# A nanobody against the HNH domain of Neisseria meningitidis Cas9

The target is the HNH domain of the CRISPR-associated endonuclease Cas9 from Neisseria meningitidis serogroup A. The site spans helices and neighbouring loops, with charged side chains set among aromatic and aliphatic ones.

Target sequence: SFKDRKEIEKRQEENRKDREKAAAKFREYFPNFVGEPKSKDILKLRLYEQQHGKCLYSGKEINLGRLNEKGYVEIDHALPFSRTWDDSFNNKVLVLGSENQNKGNQTPYEYFNGKDNSREWQEFKARVETSRFPRSKKQRILLQKFDEDGFKERNL

Starting nanobody: QLQLVESGGGLVQAGGSMRLSCAASGTSDLSLMGWHRQAPGKQRELVAKIIFERIIYDDSVKGRFTISRDNTKNTVYLQMNSLKVEDTAVYYCAAELGFTSFKKYWGQGTQVTVSS

Folding the sequences together gives this model.
Amino acid sequence: SFKDRKEIEKRQEENRKDREKAAAKFREYFPNFVGEPKSKDILKLRLYEQQHGKCLYSGKEINLGRLNEKGYVEIDHALPFSRTWDDSFNNKVLVLGSENQNKGNQTPYEYFNGKDNSREWQEFKARVETSRFPRSKKQRILLQKFDEDGFKERNL
Amino acid sequence: QLQLVESGGGLVQAGGSMRLSCAASGTSDLSLMGWHRQAPGKQRELVAKIIFERIIYDDSVKGRFTISRDNTKNTVYLQMNSLKVEDTAVYYCAAELGFTSFKKYWGQGTQVTVSS
Repeated sequence: SFKDRKEIEKRQEENRKDREKAAAKFREYFPNFVGEPKSKDILKLRLYEQQHGKCLYSGKEINLGRLNEKGYVEIDHALPFSRTWDDSFNNKVLVLGSENQNKGNQTPYEYFNGKDNSREWQEFKARVETSRFPRSKKQRILLQKFDEDGFKERNL
Repeated sequence: QLQLVESGGGLVQAGGSMRLSCAASGTSDLSLMGWHRQAPGKQRELVAKIIFERIIYDDSVKGRFTISRDNTKNTVYLQMNSLKVEDTAVYYCAAELGFTSFKKYWGQGTQVTVSS
């Protein structure tokens, strides 16, 4: 409808302005960055802020000055891409490169032994809940069970 | 609501020192705080900014000014040493909410006047 088109256009303009402001803020934070920051560079900084400067999996501090260093941090699929085909922002988190190798093809619930309500799971859940992530992203990251085939079908 | 209240400004001789304070209310997160200044007839410009564990200073104040924070008092400070007449301005405390909102929040400002 006419109303729906106007609402979509408003959302698109707001998203464009946010990306422009994010790029400007990135350059303010990293004035010596070589070249133009790409979407991935800006996403690392956005996730850093949303996660209060900490690795989501370990809770260890991320050194902001090293954020753009190759291999220091990674953007990881919280629910493994091989099992979900979910490449959306709701499934992307910032982690220290060394921490990502240990989780592998597991969900956070599986990796942190969530079925036993482990201390590690409780701490991870608290980090996610206190983050600046939207509610829908928090729910995605904390999924305990999911239908892998249904998930992959929705993400085709 | 986020409110910022500056204090500590006044008249000071060139070469002197002064400390500005910015008391924050409505937030406990001092990770993105800064000081700006505006001289008569000029645009407001950055003086110092806290970005999580990093601090950025304008070149004109580097080595003379120090920004700091006290999370227990929810307060950000600007220690100004070796003041010059050119530092005369209204100084504003600023807060940001990062990538959640690009709006800056400003205090009322405090006048700093450096006499020769």

Numbering runs sequentially along each chain and follows no antibody scheme. All structures and binding outcomes here are computed, with no experiment behind them. Each round makes replacements in the parent, meaning the best design so far.

## CDR2 and CDR3 side chains

Round 1 changes arginine 54 to tyrosine in CDR2 and phenylalanine 99 to tyrosine in CDR3. Together they are expected to raise affinity, and the variant becomes the parent. Arg54 hydrogen-bonds to the backbone of target Tyr29 and rests on Leu64, while Tyr54 gives up that bond and lies across Asn63 and Leu64. Tyr99 keeps most of the old ring's packing against the target helices and adds a hydrogen bond to the Ala22 backbone. Binder Lys104 also gains a salt bridge to target Glu28. This round alone cannot divide the credit.

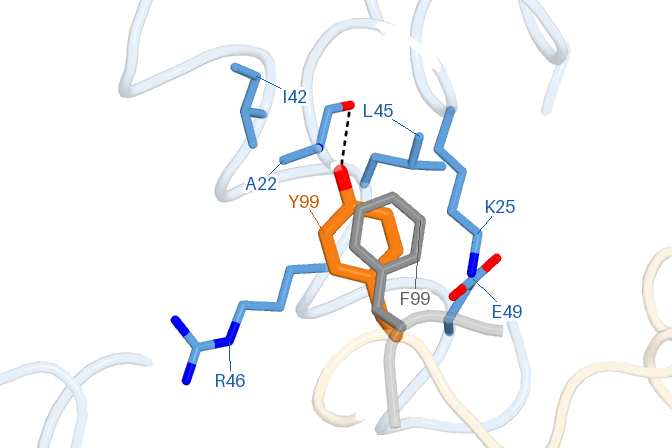
Phenylalanine 99 to tyrosine, with the old side chain gray, the new one orange, and target residues including Ala22, Lys25 and Glu49 blue. The close-ups each come from a single predicted structure, whose polar contacts are dashed; the text follows the consensus of the predictions, so the two can differ.

Round 2 takes tyrosine 54 to threonine. Judged against the parent, the predicted hold is neither firmer nor looser, so Tyr54 stays. The nanobody adopts a different pose, in which a hydrogen bond to target Asn32 may offset the lost packing on Asn63 and Leu64.

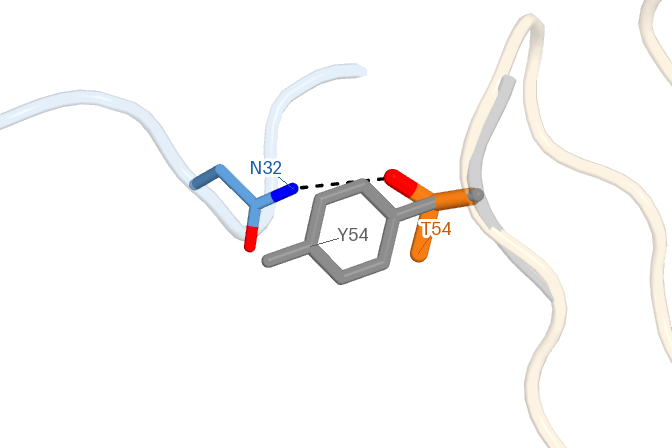
Tyrosine 54 to threonine beside target Asn32, with the parent laid onto the new pose.

Round 3 combines leucine 97 to threonine, threonine 100 to asparagine and phenylalanine 102 to alanine, all in CDR3. The modelled grip loosens sharply, and no reliable pose emerges. In the parent, Leu97 and Thr100 only graze the target, whereas Phe102 covers its Asp18, Lys21 and Ala22. Losing that ring is a plausible cause, though it is not tested alone.

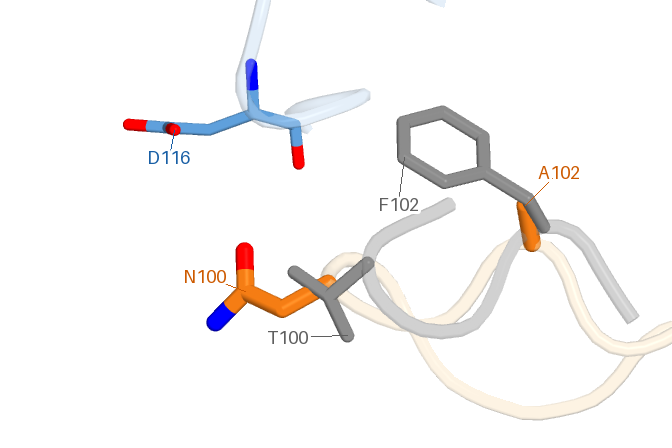
Phenylalanine 102 to alanine and threonine 100 to asparagine, binders superposed, with target Asp116.

Round 4 returns tyrosine 99 to phenylalanine, a change predicted to be neutral for binding, and it is not kept. The ring still sits against target Ala22, Lys25, Leu45, Arg46 and Glu49, but without its hydrogen bonds. The hydroxyl therefore looks dispensable, which points to position 54 as the source of the gain in round 1.

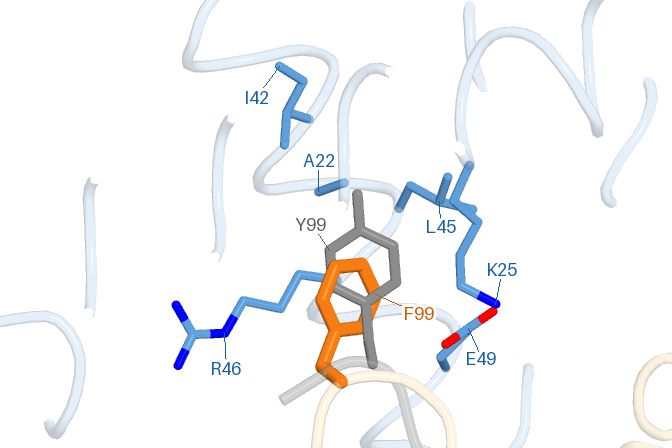
Tyrosine 99 to phenylalanine among target Ala22, Lys25, Leu45, Arg46 and Glu49.

Round 5 pairs serine 28 to phenylalanine in CDR1 with tyrosine 54 to arginine. The calculation places the variant below the parent. Ser28 has no lasting contact to lose, while Tyr54 lies on target Asn63 and Leu64. A charged group may suit that patch poorly, but the new pose is too uncertain to read, and either replacement could be responsible.

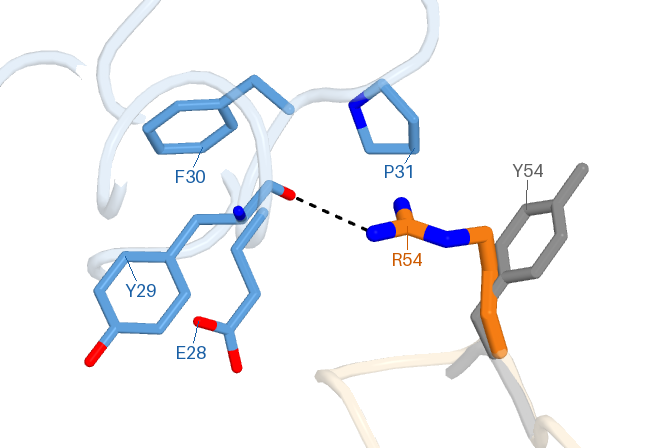
Tyrosine 54 to arginine, binders superposed, with target Glu28, Tyr29, Phe30 and Pro31.

Round 6 changes phenylalanine 52 to tyrosine in CDR2. Predicted affinity stands level with that of the parent, which is retained. Phe52 nestles against target Tyr48, Glu49, His52 and Gly53. Tyrosine keeps the first two and hydrogen-bonds to Glu49, but the salt bridge from binder Asp29 to target Arg132 disappears, so gains and losses may cancel.

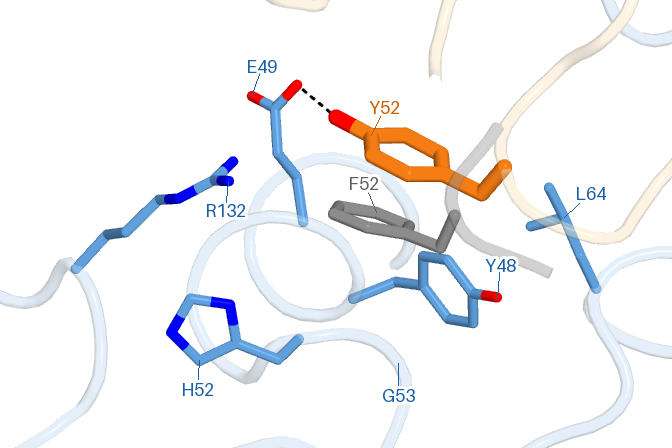
Phenylalanine 52 to tyrosine near target Tyr48, Glu49, His52 and Gly53.

Round 7 takes tyrosine 54 to leucine and, in CDR3, glycine 98 to serine. These are expected to leave affinity intact, and the parent stays. Leu54 preserves the contact with target Leu64, and Ser98 makes a backbone hydrogen bond to target Lys25, which glycine only brushes. Position 54 apparently does not need an aromatic ring.

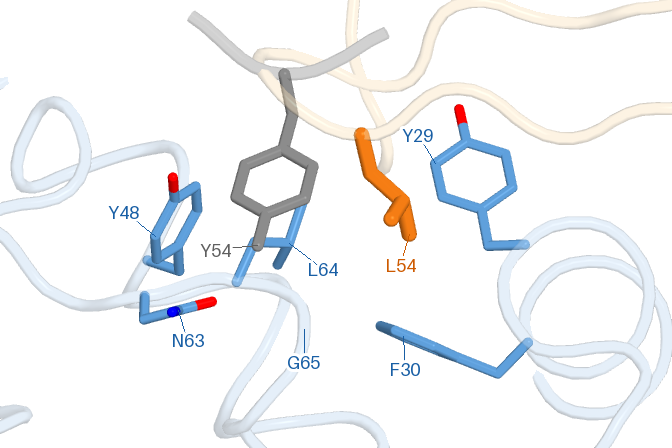
Tyrosine 54 to leucine near target Tyr29, Asn63 and Leu64.

## CDR3 charges and the residues near target Glu49 and Arg132

Round 8 alters CDR3 with glutamate 96 to aspartate, glycine 98 to serine and serine 101 to aspartate. Against the parent, the computed hold is firmer, and all three are carried forward. The shorter Asp96 keeps the salt bridge to target Lys25, now also packs against it, and adds a backbone hydrogen bond to Arg132. Neither Ser98 nor Asp101 touches the target consistently, though they could shape the loop.

Binder Leu32 now settles on target Glu49 and Arg132, while Tyr99 leaves target Ala22, Lys25 and Leu45. The gain may come from this wider rearrangement, and no single replacement can claim it.

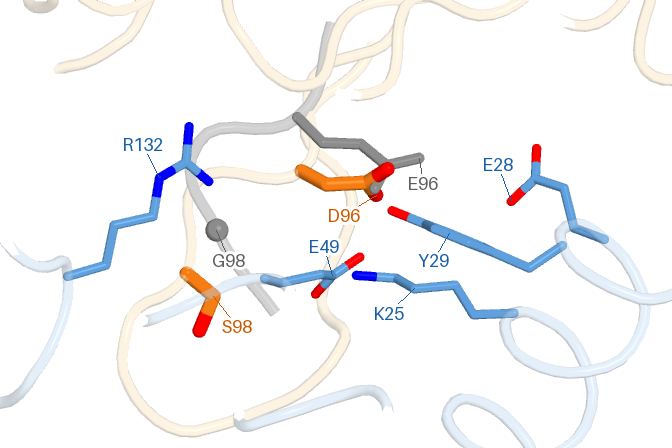
Glutamate 96 to aspartate and glycine 98 to serine, with target Lys25, Glu28, Glu49 and Arg132.

Round 9 tries phenylalanine 52 to tyrosine on this new parent. The predicted grip loosens greatly, leaving no dependable pose. Phe52 still occupies the target patch of Tyr48, Glu49, His52 and Gly53, so its own contacts do not explain the contrast with round 6. Perhaps the rearranged interface has less room for a hydroxyl.

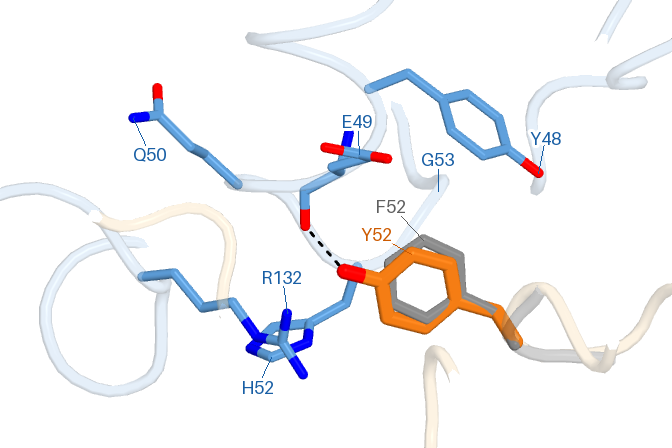
Phenylalanine 52 to tyrosine with target Tyr48, Glu49, His52 and Arg132.

Round 10 brings leucine 32 to arginine in CDR1, tyrosine 54 to arginine and tyrosine 99 to phenylalanine. The combination is predicted to hurt binding badly, and the nanobody cannot be placed with confidence. In the parent, Leu32 and Tyr99 both lean on target Arg132, and Tyr54 lies against target Leu64 and bonds to its backbone. Arg32 might repel Arg132, but its effect cannot be separated from the others.

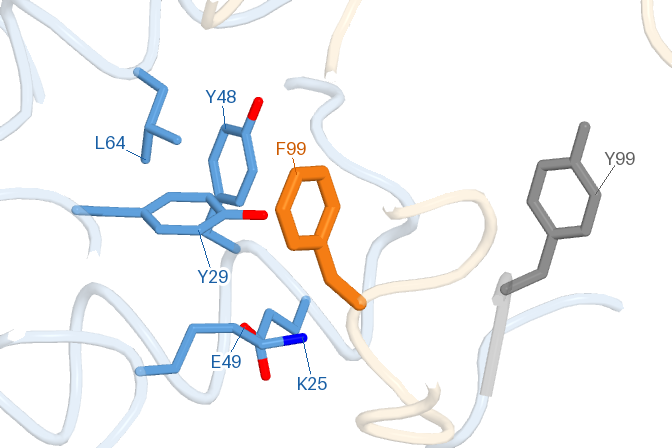
Tyrosine 99 to phenylalanine, binders superposed, with target Lys25, Tyr29, Tyr48 and Glu49.

Round 11 changes aspartate 29 to tyrosine in CDR1. The prediction puts it far below the parent. No trustworthy pose results, but a neutral ring cannot replace Asp29's salt bridge to target Arg132, which suggests that this parent depends on the charge pair.

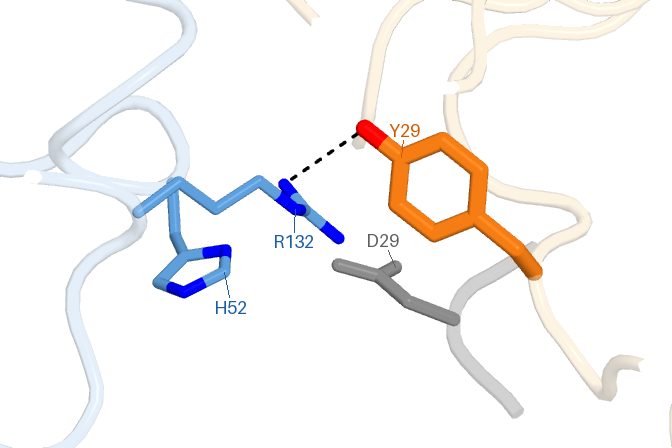
Aspartate 29 to tyrosine with target His52 and Arg132.

Round 12 takes leucine 32 to aspartate. Computed affinity stands far below the parent's, with the pose unresolved. Although Leu32 lies against two charged target residues, Glu49 and Arg132, it offers them nonpolar packing. Aspartate probably sacrifices that packing and brings a like charge close to Glu49.

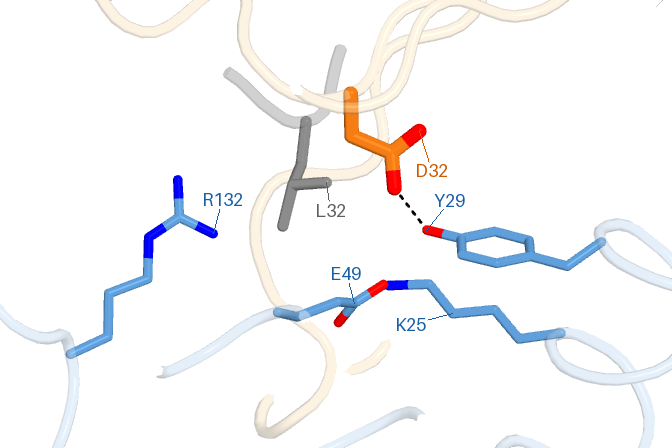
Leucine 32 to aspartate with target Lys25, Tyr29, Glu49 and Arg132.

Round 13 combines leucine 32 to tyrosine, aspartate 96 to tyrosine and threonine 100 to isoleucine. They are expected to lower affinity greatly, and no convincing pose is found. The salt bridge from Asp96 to target Lys25 is necessarily lost, and two large rings may crowd target Arg132. Thr100's backbone hydrogen bond to target Arg46 could also suffer.

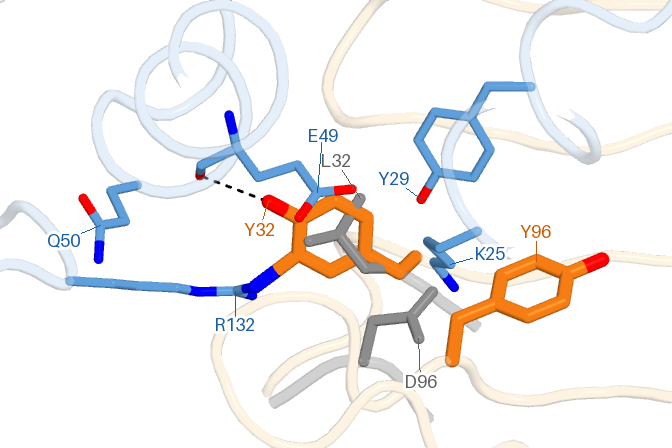
Leucine 32 to tyrosine and aspartate 96 to tyrosine, with target Lys25, Glu49 and Arg132.

Round 14 changes aspartate 29 to tryptophan. Compared with the parent, the modelled hold is looser. The nanobody docks differently, with Trp29 on target Tyr48, His52 and Gly53, the patch that binder Phe52 uses in the parent. As with tyrosine, aromatic bulk seems a poor exchange for the salt bridge to Arg132.

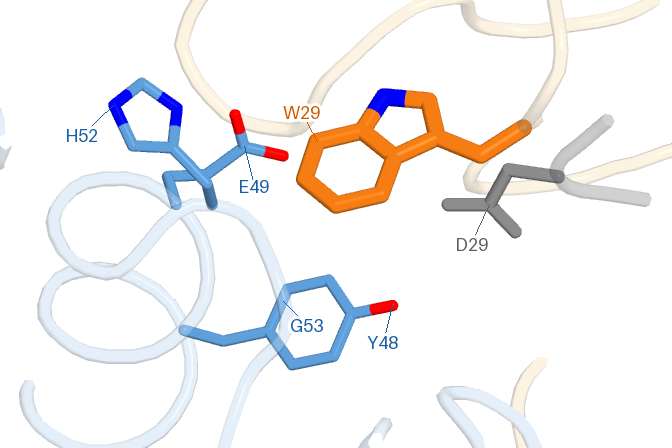
Aspartate 29 to tryptophan, binders superposed, with target Tyr48, Glu49, His52 and Gly53.

## The target's Glu28 helix and the CDR2 patch

Round 15 takes lysine 104 to arginine in CDR3. The predicted grip tightens greatly, and this variant becomes the parent. Both side chains form a salt bridge with target Glu28, but arginine's flat guanidinium group may engage the carboxylate better. Binder Lys49 loses its own bridge to Glu28, and binder Asp96 no longer sits close to that acid. Arg104 also approaches the like charge of target Lys25, so the contacts only partly explain a gain this large.

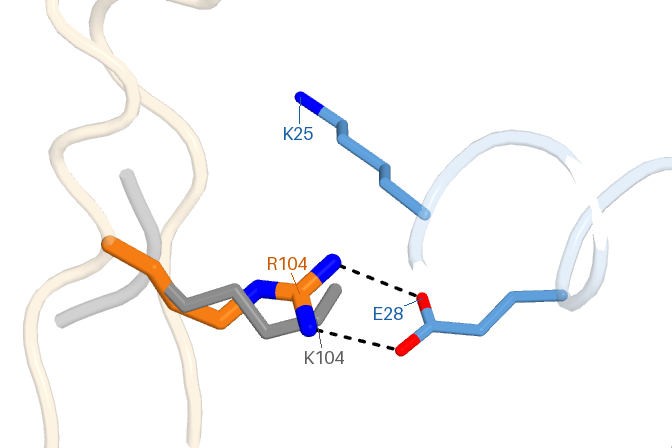
Lysine 104 to arginine beside target Lys25 and Glu28.

Round 16 pairs serine 28 to phenylalanine with phenylalanine 52 to tyrosine. The change is predicted to hurt binding. Phe28, like the serine, finds no stable partner. Tyr52 hydrogen-bonds to target Glu49 and exchanges His52 and Gly53 for Leu64. As the pose shifts, binder Asp29 and Ser31 lose their bonds to target Arg132, which probably costs more than the hydroxyl earns.

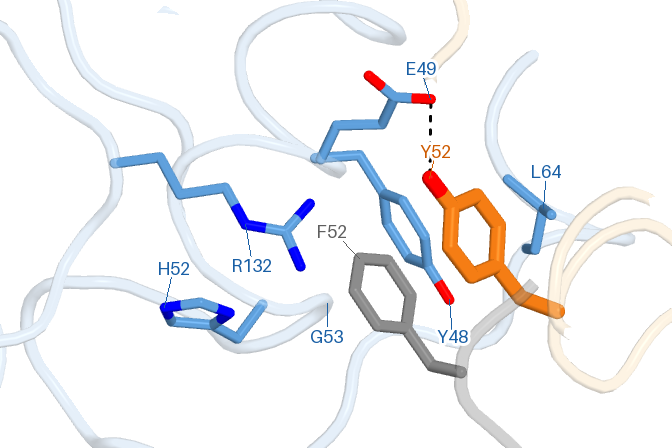
Phenylalanine 52 to tyrosine with target Tyr48, Glu49, Leu64 and Arg132.

Round 17 combines tyrosine 54 to threonine and isoleucine 56 to arginine in CDR2 with phenylalanine 102 to lysine. The calculation ranks it far below the parent and yields no reliable pose. The replacements remove the rings that rest on target Leu64 and Ala22, while Ile56 only skims target Glu28 and Tyr29. Lost packing, added positive charge or both could be responsible.

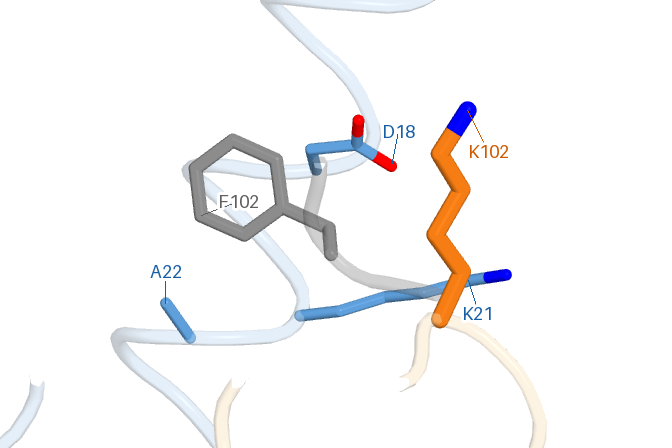
Phenylalanine 102 to lysine with target Asp18, Lys21 and Ala22.

## The interface as a whole

The best design is the round 15 variant, which differs from the start by Tyr54, Asp96, Ser98, Tyr99, Asp101 and Arg104. Its predicted binding is far better than the starting nanobody's, and its interface is modelled with moderate confidence.

Final sequence: QLQLVESGGGLVQAGGSMRLSCAASGTSDLSLMGWHRQAPGKQRELVAKIIFEYIIYDDSVKGRFTISRDNTKNTVYLQMNSLKVEDTAVYYCAADLSYTDFKRYWGQGTQVTVSS

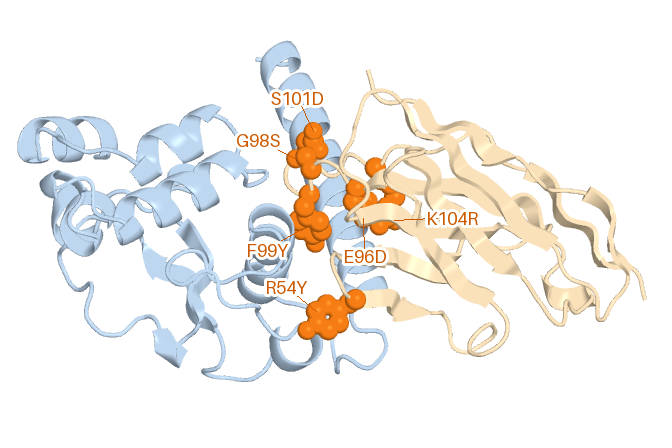
The final complex, with the target pale blue, the binder pale orange and side chains that differ from the start as orange spheres.

The predictions favor a binder that pairs with three target charges: Arg104 with target Glu28, Asp96 with target Lys25, and Asp29, supported by Ser31, with target Arg132. They also favor nonpolar packing, with Leu32 against target Glu49 and Arg132, Phe52 on the target's Tyr48 patch, and probably Phe102 on target Ala22. Binder position 54, near target Leu64, appears to prefer an uncharged side chain. The hydroxyl at position 99 is dispensable where tested alone.

They disfavor aromatic residues at binder position 29 and aspartate at 32. Arginine at 32 or 54, tyrosine at 32 or 96 and loss of the ring at 102 also look risky, though that evidence comes only from combined replacements. Tyrosine at 52 is best avoided too: it is neutral in one parent and very costly in the next, so a tolerated replacement needs checking again whenever the surrounding interface changes.